Target, a YbgC/FadM family acyl-CoA thioesterase from Campylobacterales: MRLRVYYEDTDCGGIVYHANYFKYCERARSEVFFKAHLIPQDQEHAFVIQSLQAQFGAPAMLGDSLEVQTQLLALKKVSVSLQQEIFKITSQKPELLFSMQIKIGFIHLPTKTATRIPPHFVRLLHGLQ

Starting design, a 70-residue minibinder: SKREEIEARIEQFEDDNAELYAYFDADIYIEGDSIVLEIEGDPDAAADEIYERLEPFLEFVSELFRILRQ

Backbone model:
């Protein structure tokens, strides 16, 4: 997924607000489902962050072109672990700005319990390999 | 040094936000030239509360980079 850093994404010094990286990564995860004409939830279930490790390198700046890459690390019965990376796109080699390993569980919201990821979602998530 | 200032700010942030750290079992630290954020949530916690409670950590990361760029 490619995007540009706009004025609204930055502080007055042109440095990205780092909360925006999590928004960019979430959009990239959701696009896997949207491209298949699916929504990554149903009436009672949603994917929920269970854990993450995020490494923040050099910050993105106003006007930068970014690419979010998403890779499957592990797919379990009730959770999925992903590697998500944000690159600054340049005329030369892309520069890694942000790296995250994230585990997300499929949760039945009324009971707050982990539940089995539906097979049609499993097929989509396997496509990230 | 900038590193020592950042480490002092991280320690102060943890002291000021002990409840958030306990809720998430969180850690923030420097590794090389990177800042690392680690979060492990309670699997029984409400989904929407997780996103709201992450924002203070992310705002703090932004603050750390503002210090680094001075």
């Amino acid at each position: 997924m490619r995007l540009r850093v706009y004025y609204e994404d930055t502080d007055c010094g042109g440095i990205v607000y780092h909360a925006n990286y999590f928004k960019y990564c979430e959009r990239a995860r959701s696009e896997v489902f949207f491209k298949a004409h699916l929504i990554p939830q149903d009436q009672e279930h949603a994917f929920v962050i269970q854990s993450l490790q995020a490494q923040f390198g050099a910050p993105a700046m106003l006007g930068d072109s970014l690419e979010v890459q998403t890779q499957l690390l592990a797919l379990k019965k009730v959770s999925v672990s992903l590697q998500q990376e944000i690159f600054k796109i340049t005329s030369q080699k892309p520069e890694l700005l942000f790296s995250m390993q994230i585990k997300i569980g499929f949760i039945h919201l009324p009971t707050k319990t982990a539940t089995r990821i539906p097979p049609h979602f499993v097929r989509l998530l396997h496509g990230l390999q | 040094s900038k590193r020592e200032e950042i480490e002092a700010r991280i320690e102060q942030f943890e002291d000021d936000n002990a409840e958030l750290y306990a809720y998430f079992d969180a850690d923030i630290y420097i590794e090389g030239d990177s800042i690392v954020l680690e979060i492990e949530g309670d699997p029984d916690a409400a989904a929407d509360e997780i996103y709201e409670r992450l924002e203070p950590f992310l705002e703090f990361v932004s603050e750390l980079f503002r210090i680094l760029r001075q």

The site on the target combines a strand, roughly Val48 to Phe56, with a helix bearing His18, Ala19 and Phe22 and some nearby loops. The binder's second strand pairs with the target strand, while its third helix lies across the neighboring surface. All structures and binding changes here come from computational prediction, not from laboratory measurement. Each mutant carries one swap in the working design, meaning the best binder so far.

Problem: Binder Ile39, in the second strand, packs against target Leu52 and pairs with its backbone. Does I39V render the binder less effective at binding in the prediction?

Solution: Yes, less effective. Valine keeps both interactions, though binder Glu40 loses touch with target Ser51. The shorter side chain probably fills the space less well. Ile39 stays.

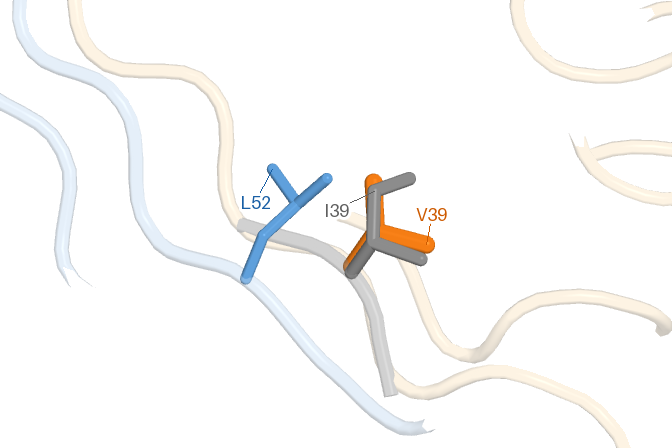
I39V beside target Leu52, with the old side chain gray, the new one orange and the target blue. Throughout, dashed lines are the polar contacts of just the one model drawn; the description keeps to bonds found in a majority of the models.

Problem: Binder Ser62, in the third helix, hydrogen-bonds to target His18. Claim: the S62L mutant and the working design are predicted to bind about equally. True or false?

Solution: False; the mutant is predicted to bind worse and is dropped. Leucine rests against target His18 without hydrogen bonding, and contacts shift elsewhere along the helix, suggesting that it is too bulky here.

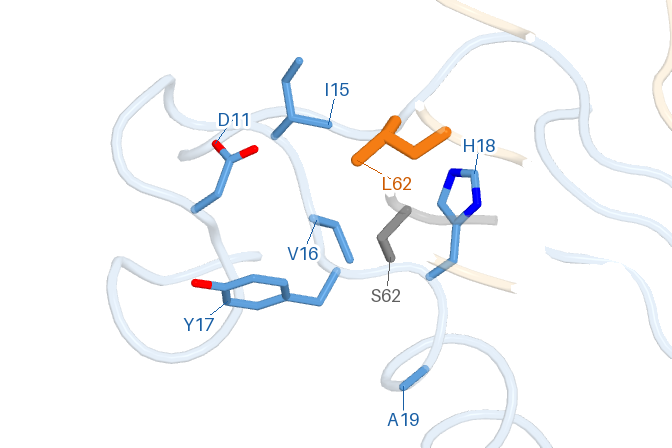
S62L with target Asp11, Ile15, His18 and Ala19.

Problem: Binder Phe65, in the third helix, touches target His18, Phe56, Gly57 and Pro59. Classify F65N as affinity-enhancing, affinity-reducing or neutral in the model.

Solution: Affinity-enhancing, as modelled. Asparagine hydrogen-bonds to target His18 and the Gly57 backbone, which binder Arg69 now also reaches. A side chain smaller than the ring may let this end of the helix settle better. F65N joins the working design.

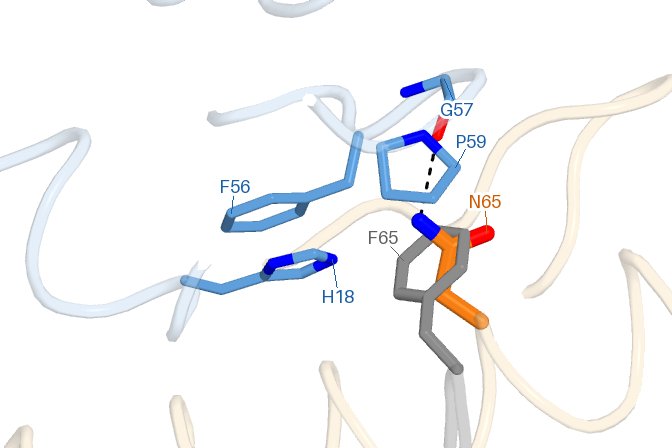
F65N among target His18, Phe56, Gly57 and Pro59.

Problem: Binder Ala47, early in the third helix, rests on target Val48. Is predicted binding diminished in the A47E mutant?

Solution: No, it is about the same. Glutamate forms a salt bridge with target Arg29 and touches Ile49. The cost of taking exposed charges out of water may cancel the gain. Ala47 stays.

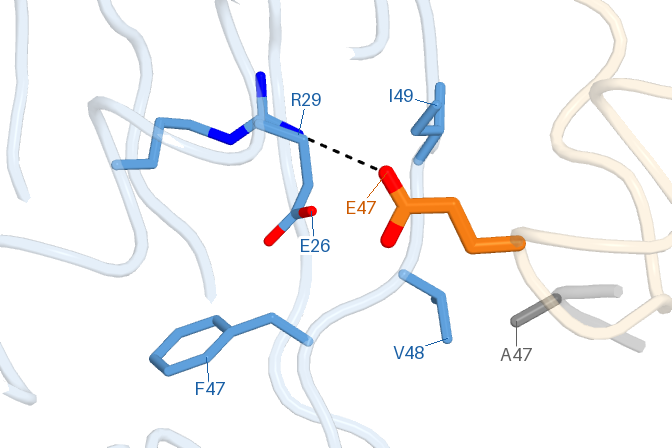
A47E with target Glu26, Arg29, Val48 and Ile49.

Problem: Binder Val61, in the third helix, contacts target Phe56. Is V61I expected to make the binder less effective?

Solution: No; about equally effective in the prediction. Isoleucine meets the same ring, and its extra carbon apparently adds little to an existing hydrophobic contact. Val61 is retained.

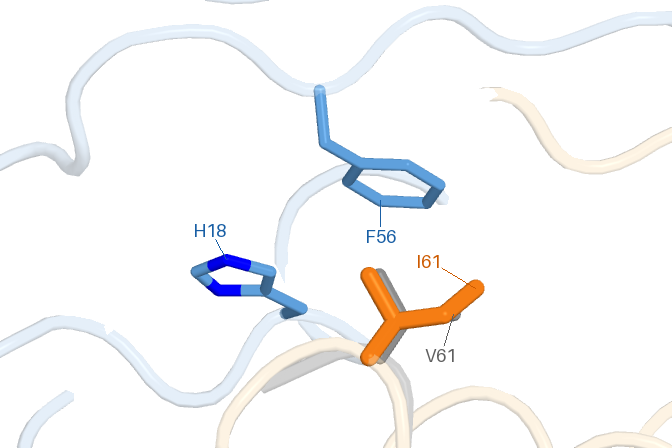
V61I near target His18 and Phe56.

Problem: Binder Leu37, in the second strand, pairs with the backbone of target Ala54 and leans on Phe56. Claim: L37V leaves computed binding about equal. True or false?

Solution: False; computed binding is worse, so Leu37 stays. Valine has the same partners, and the contacts alone do not explain the loss. Its shorter reach may loosen the packing.

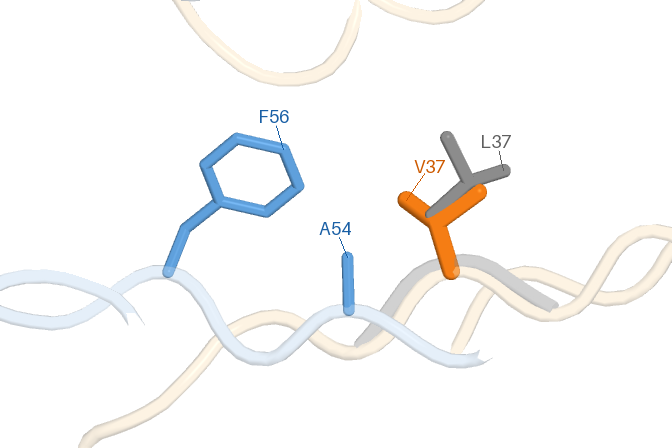
L37V beside target Ala54 and Phe56.

Problem: Binder Gly41, at the end of the second strand, makes backbone hydrogen bonding contact with target Gln50. Is G41V predicted to be affinity-enhancing, affinity-reducing or neutral?

Solution: The prediction is affinity-enhancing. Valine preserves the pairing and adds packing against target Ile49 and Gln50. It also favors strand geometry more than flexible glycine does, which may help. G41V is carried forward alongside F65N.

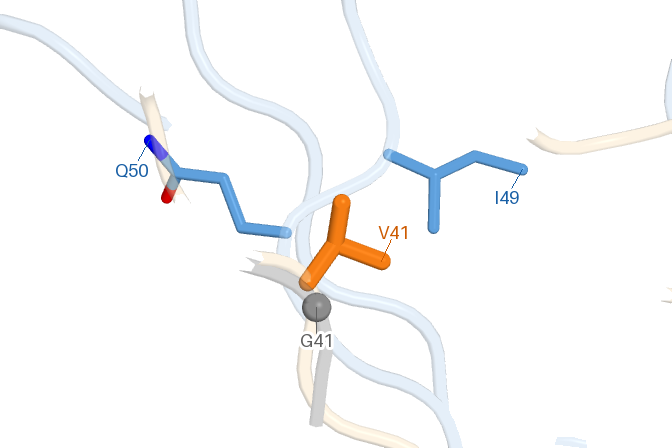
G41V with target Ile49 and Gln50.

Problem: Binder Ile35, early in the second strand, pairs with the backbone of target Phe56. Is modelled binding diminished in the I35R mutant?

Solution: Yes, greatly diminished in the model. Arginine keeps the pairing, lies against target His18 and Phe56, and hydrogen-bonds to His18 and the Gly57 backbone. Meanwhile, binder Ser62 and Asn65 lose their hydrogen bonds there. A long, charged side chain probably intrudes where the helix docks. Ile35 stays.

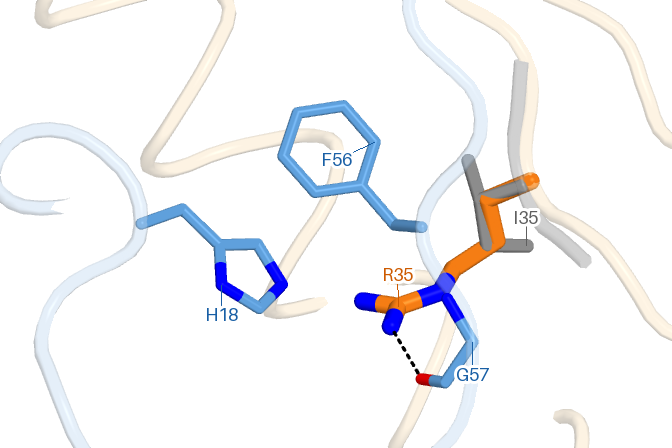
I35R among target His18, Phe56 and Gly57.

Problem: Binder Ala47 still sits against target Val48. Does A47L render the binder less effective in the prediction?

Solution: No; it is predicted to be about equally effective. Leucine touches the same target valine and finds no new partner, so added hydrophobic bulk seems to earn nothing here. The swap is not kept.

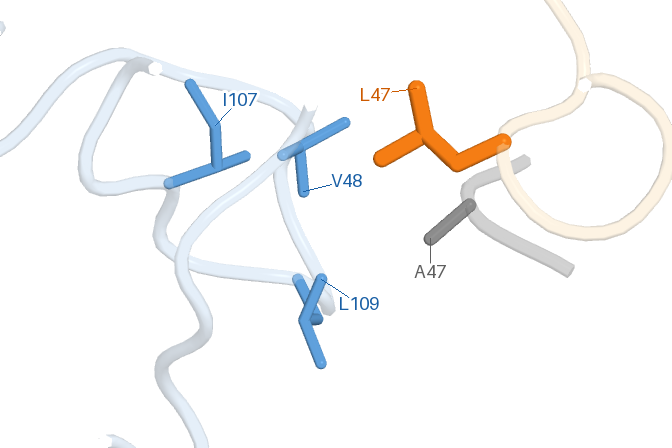
A47L near target Val48, Ile107 and Leu109.

Problem: Binder Asn65 hydrogen-bonds to target His18 and the Gly57 backbone. Claim: the N65L mutant and the working design have about equal predicted affinity. True or false?

Solution: True, about equal as predicted. Leucine trades those bonds for packing against target His18 and Phe56. This suggests that the earlier gain over phenylalanine owes as much to size as to polarity. Asn65 remains.

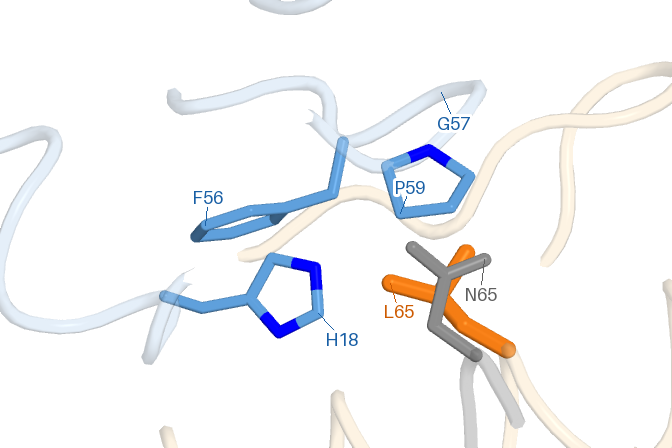
N65L with target His18, Phe56, Gly57 and Pro59.

Problem: Binder Leu54, midway along the third helix, lies against target Phe22. Classify the expected effect of L54D as affinity-enhancing, affinity-reducing or neutral.

Solution: It is expected to be affinity-reducing. Aspartate hardly reaches the ring, and binder Ser62 loses its hydrogen bond to the target His18 backbone. A short, charged group is probably a poor partner for this aromatic surface. Leu54 stays.

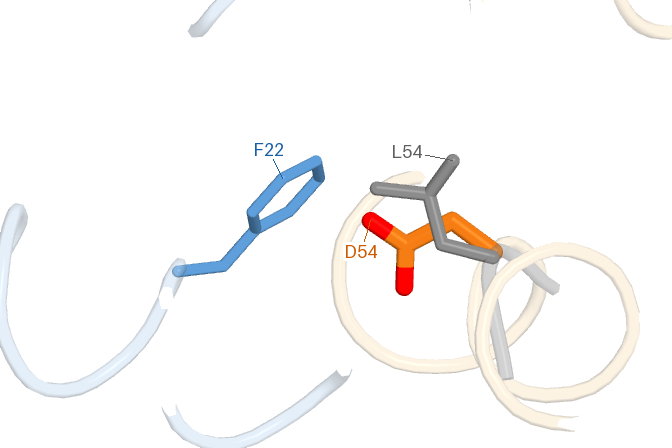
L54D beside target Phe22.

Problem: Binder Leu58, a helical turn further on, covers target Ala19, Phe22 and Phe56. Is computed binding diminished in the L58N mutant?

Solution: Yes, computed binding falls. Asparagine touches target His18 and Phe22 and hydrogen-bonds to the Ala19 backbone, but leaves Phe56. Binder Ser62 and Asn65 lose their hydrogen bonds to target His18, and binder Arg66 its salt bridge to target Asp11. The patch seems to need nonpolar cover, and Leu58 is retained.

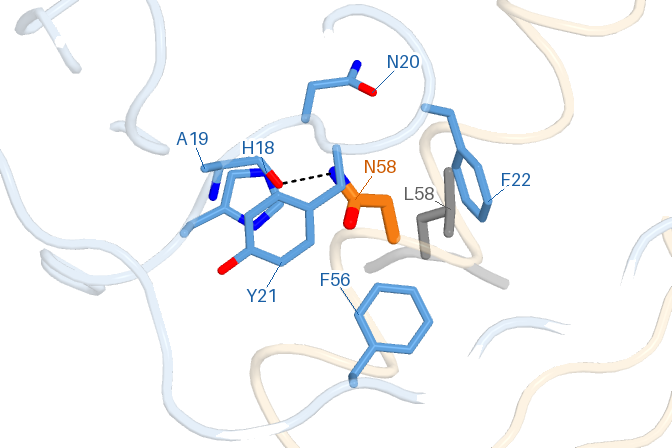
L58N among target His18, Ala19, Phe22 and Phe56.

Problem: The methyl group of binder Ala47 meets target Val48. Is A47D predicted to make the binder less effective?

Solution: No; about equally effective in the model. Aspartate has no lasting contact with the target, which implies that the alanine contact contributes little. The working design is unchanged.

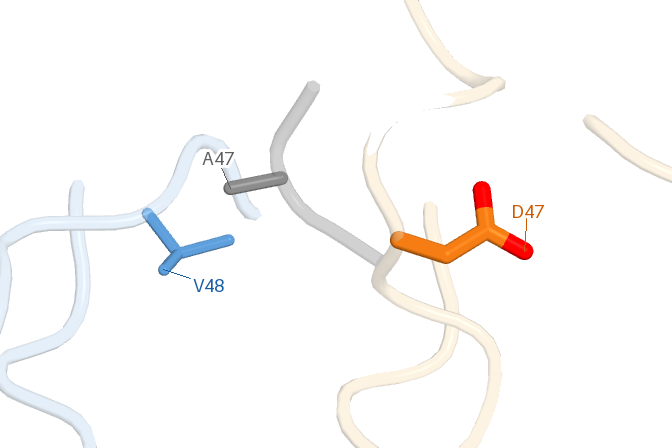
A47D near target Val48.

Problem: Binder Ile35 meets target Phe56 backbone to backbone. Claim: the I35E mutant is expected to bind about as well as the working design. True or false?

Solution: False; it is expected to bind worse. Glutamate keeps the pairing and presses on target Phe56, while binder Asn65 loses its hydrogen bond to target His18. Taken with the arginine result, this suggests that charge of either sign is unwelcome here. Ile35 stays.

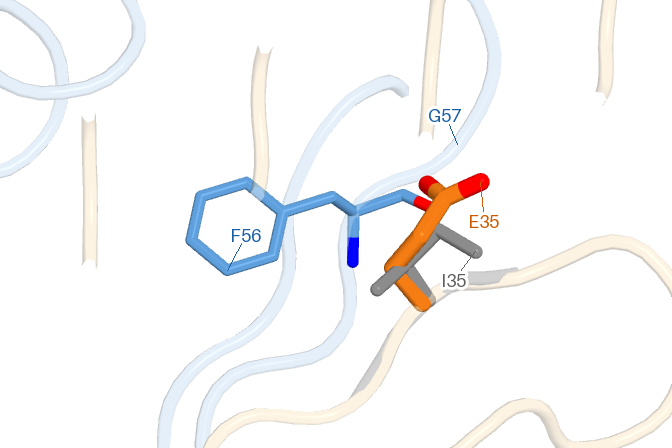
I35E beside target Phe56 and Gly57.

Problem: Binder Tyr51, in the third helix, rests against target Ile49. In the model, is Y51I affinity-enhancing, affinity-reducing or neutral?

Solution: Neutral, as modelled. Isoleucine only grazes target Ile49, and binder Leu54 and Ser62 lose contacts too, while binder Val36 regains target Gln55. The contacts do not make clear why these losses are tolerated, but the ring appears dispensable. Tyr51 remains.

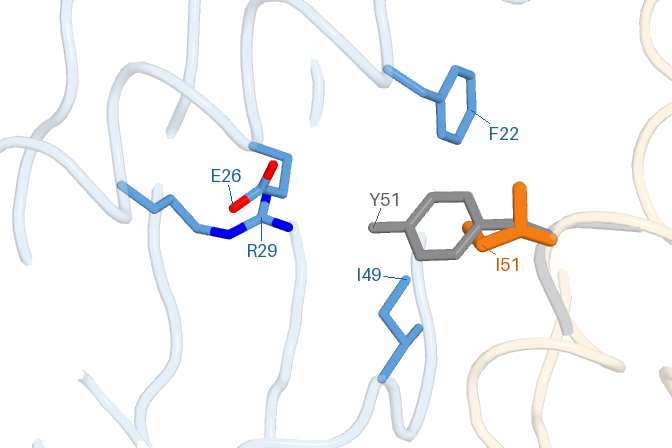
Y51I with target Phe22, Glu26, Arg29 and Ile49.

Problem: Binder Asn65 links target His18 and Gly57 through hydrogen bonds. Is predicted binding diminished in the N65S mutant?

Solution: Yes, the prediction is weaker binding. Serine makes only glancing contact with target His18 and Phe56. It is probably too short either to bond like asparagine or to pack like leucine. Asn65 is kept.

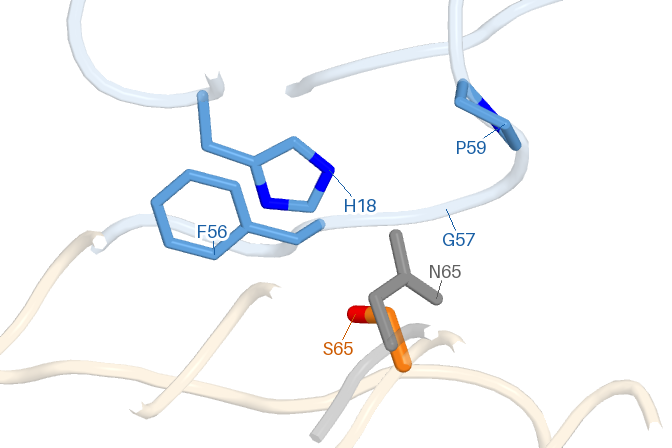
N65S among target His18, Phe56, Gly57 and Pro59.

Problem: Binder Ile39 engages target Leu52 through both backbone and side chain. Does I39D render the binder less effective in the model?

Solution: Yes, far less effective as modelled. Aspartate keeps the same contacts, so they do not account for the drop. Likely causes are the cost of burying a charge against leucine and aspartate's poor fit to strand geometry. Ile39 stays.

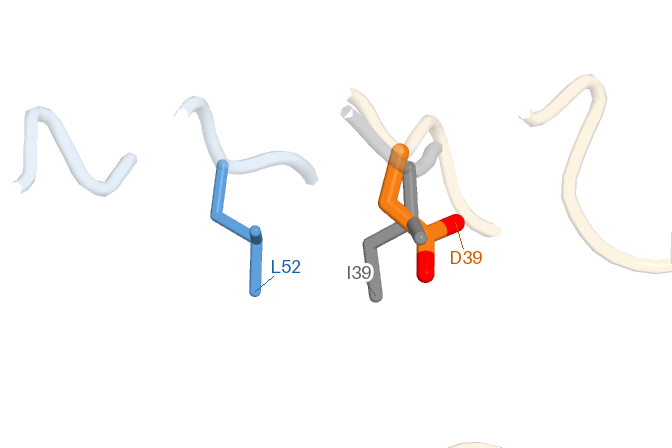
I39D beside target Leu52.

Problem: Binder Ser62 touches target His18 and hydrogen-bonds to its backbone. Claim: the S62G mutant and the working design are predicted to bind about equally. True or false?

Solution: False; the mutant is predicted to bind better. Glycine scarcely meets target His18, and binder Glu40 regains target Ser51. The contacts offer little explanation, but since leucine fares worse, leaving room for the histidine may matter more than bonding to it. S62G joins the working design.

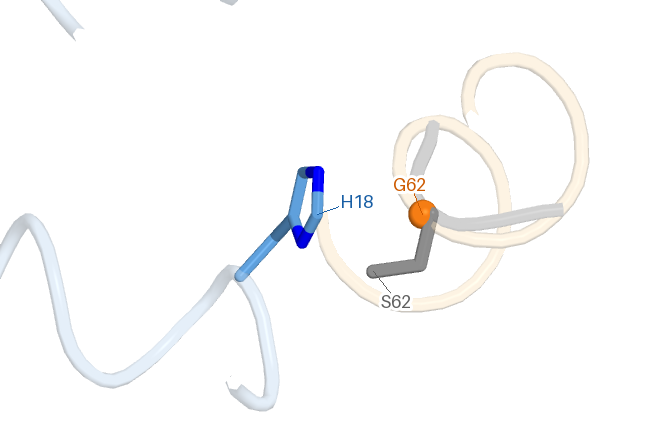
S62G next to target His18.

Problem: Binder Ala47 contacts target Val48 in a working design that now includes Val41 and Gly62. Classify A47E in this setting as affinity-enhancing, affinity-reducing or neutral in the prediction.

Solution: It is predicted to be neutral. This time glutamate holds no stable contact, which suggests that its earlier salt bridge to target Arg29 is incidental. Ala47 stays.

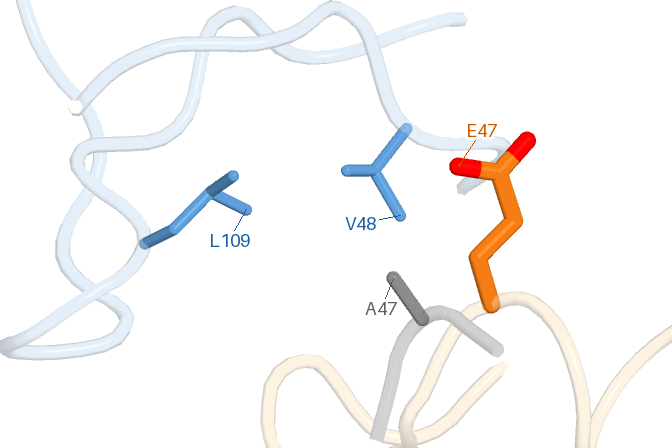
A47E near target Val48 and Leu109.

The best design overall is G41V/S62G/F65N, with a confidently modelled interface and far better predicted binding than the start: SKREEIEARIEQFEDDNAELYAYFDADIYIEGDSIVLEIEVDPDAAADEIYERLEPFLEFVGELNRILRQ

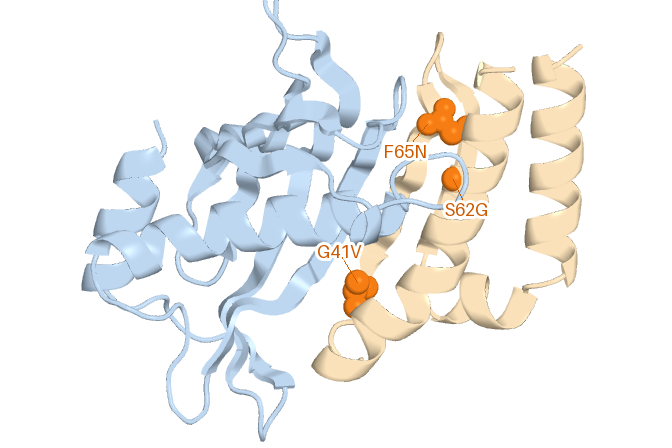
The final complex, with the target pale blue, the binder pale orange and the side chains changed by G41V/S62G/F65N as orange spheres.

Against this target, the predictions favor a binder strand that pairs with the target backbone from Gln50 to Phe56 and carries hydrophobic side chains at binder positions 35, 37, 39 and 41. Isoleucine suits 35 and 39, leucine suits 37, and valine beats glycine at 41. Shortening 37 or 39 is disfavored, as is charge at 35 or 39, even when the backbone pairing survives.

On the binder's helix, the predictions favor leucine at 54 and 58, covering the patch around target Phe22, over the short polar replacements tried. Near target His18, size seems decisive. Binder position 62 does best with glycine and poorly with leucine, while 65 prefers a medium side chain, asparagine or leucine, to phenylalanine or serine. Binder positions 47, 51 and 61 tolerate the swaps tried without gaining from them. Above all, the predictions argue against placing charge in the hydrophobic row of the binder's strand, even where it brings new hydrogen bonds.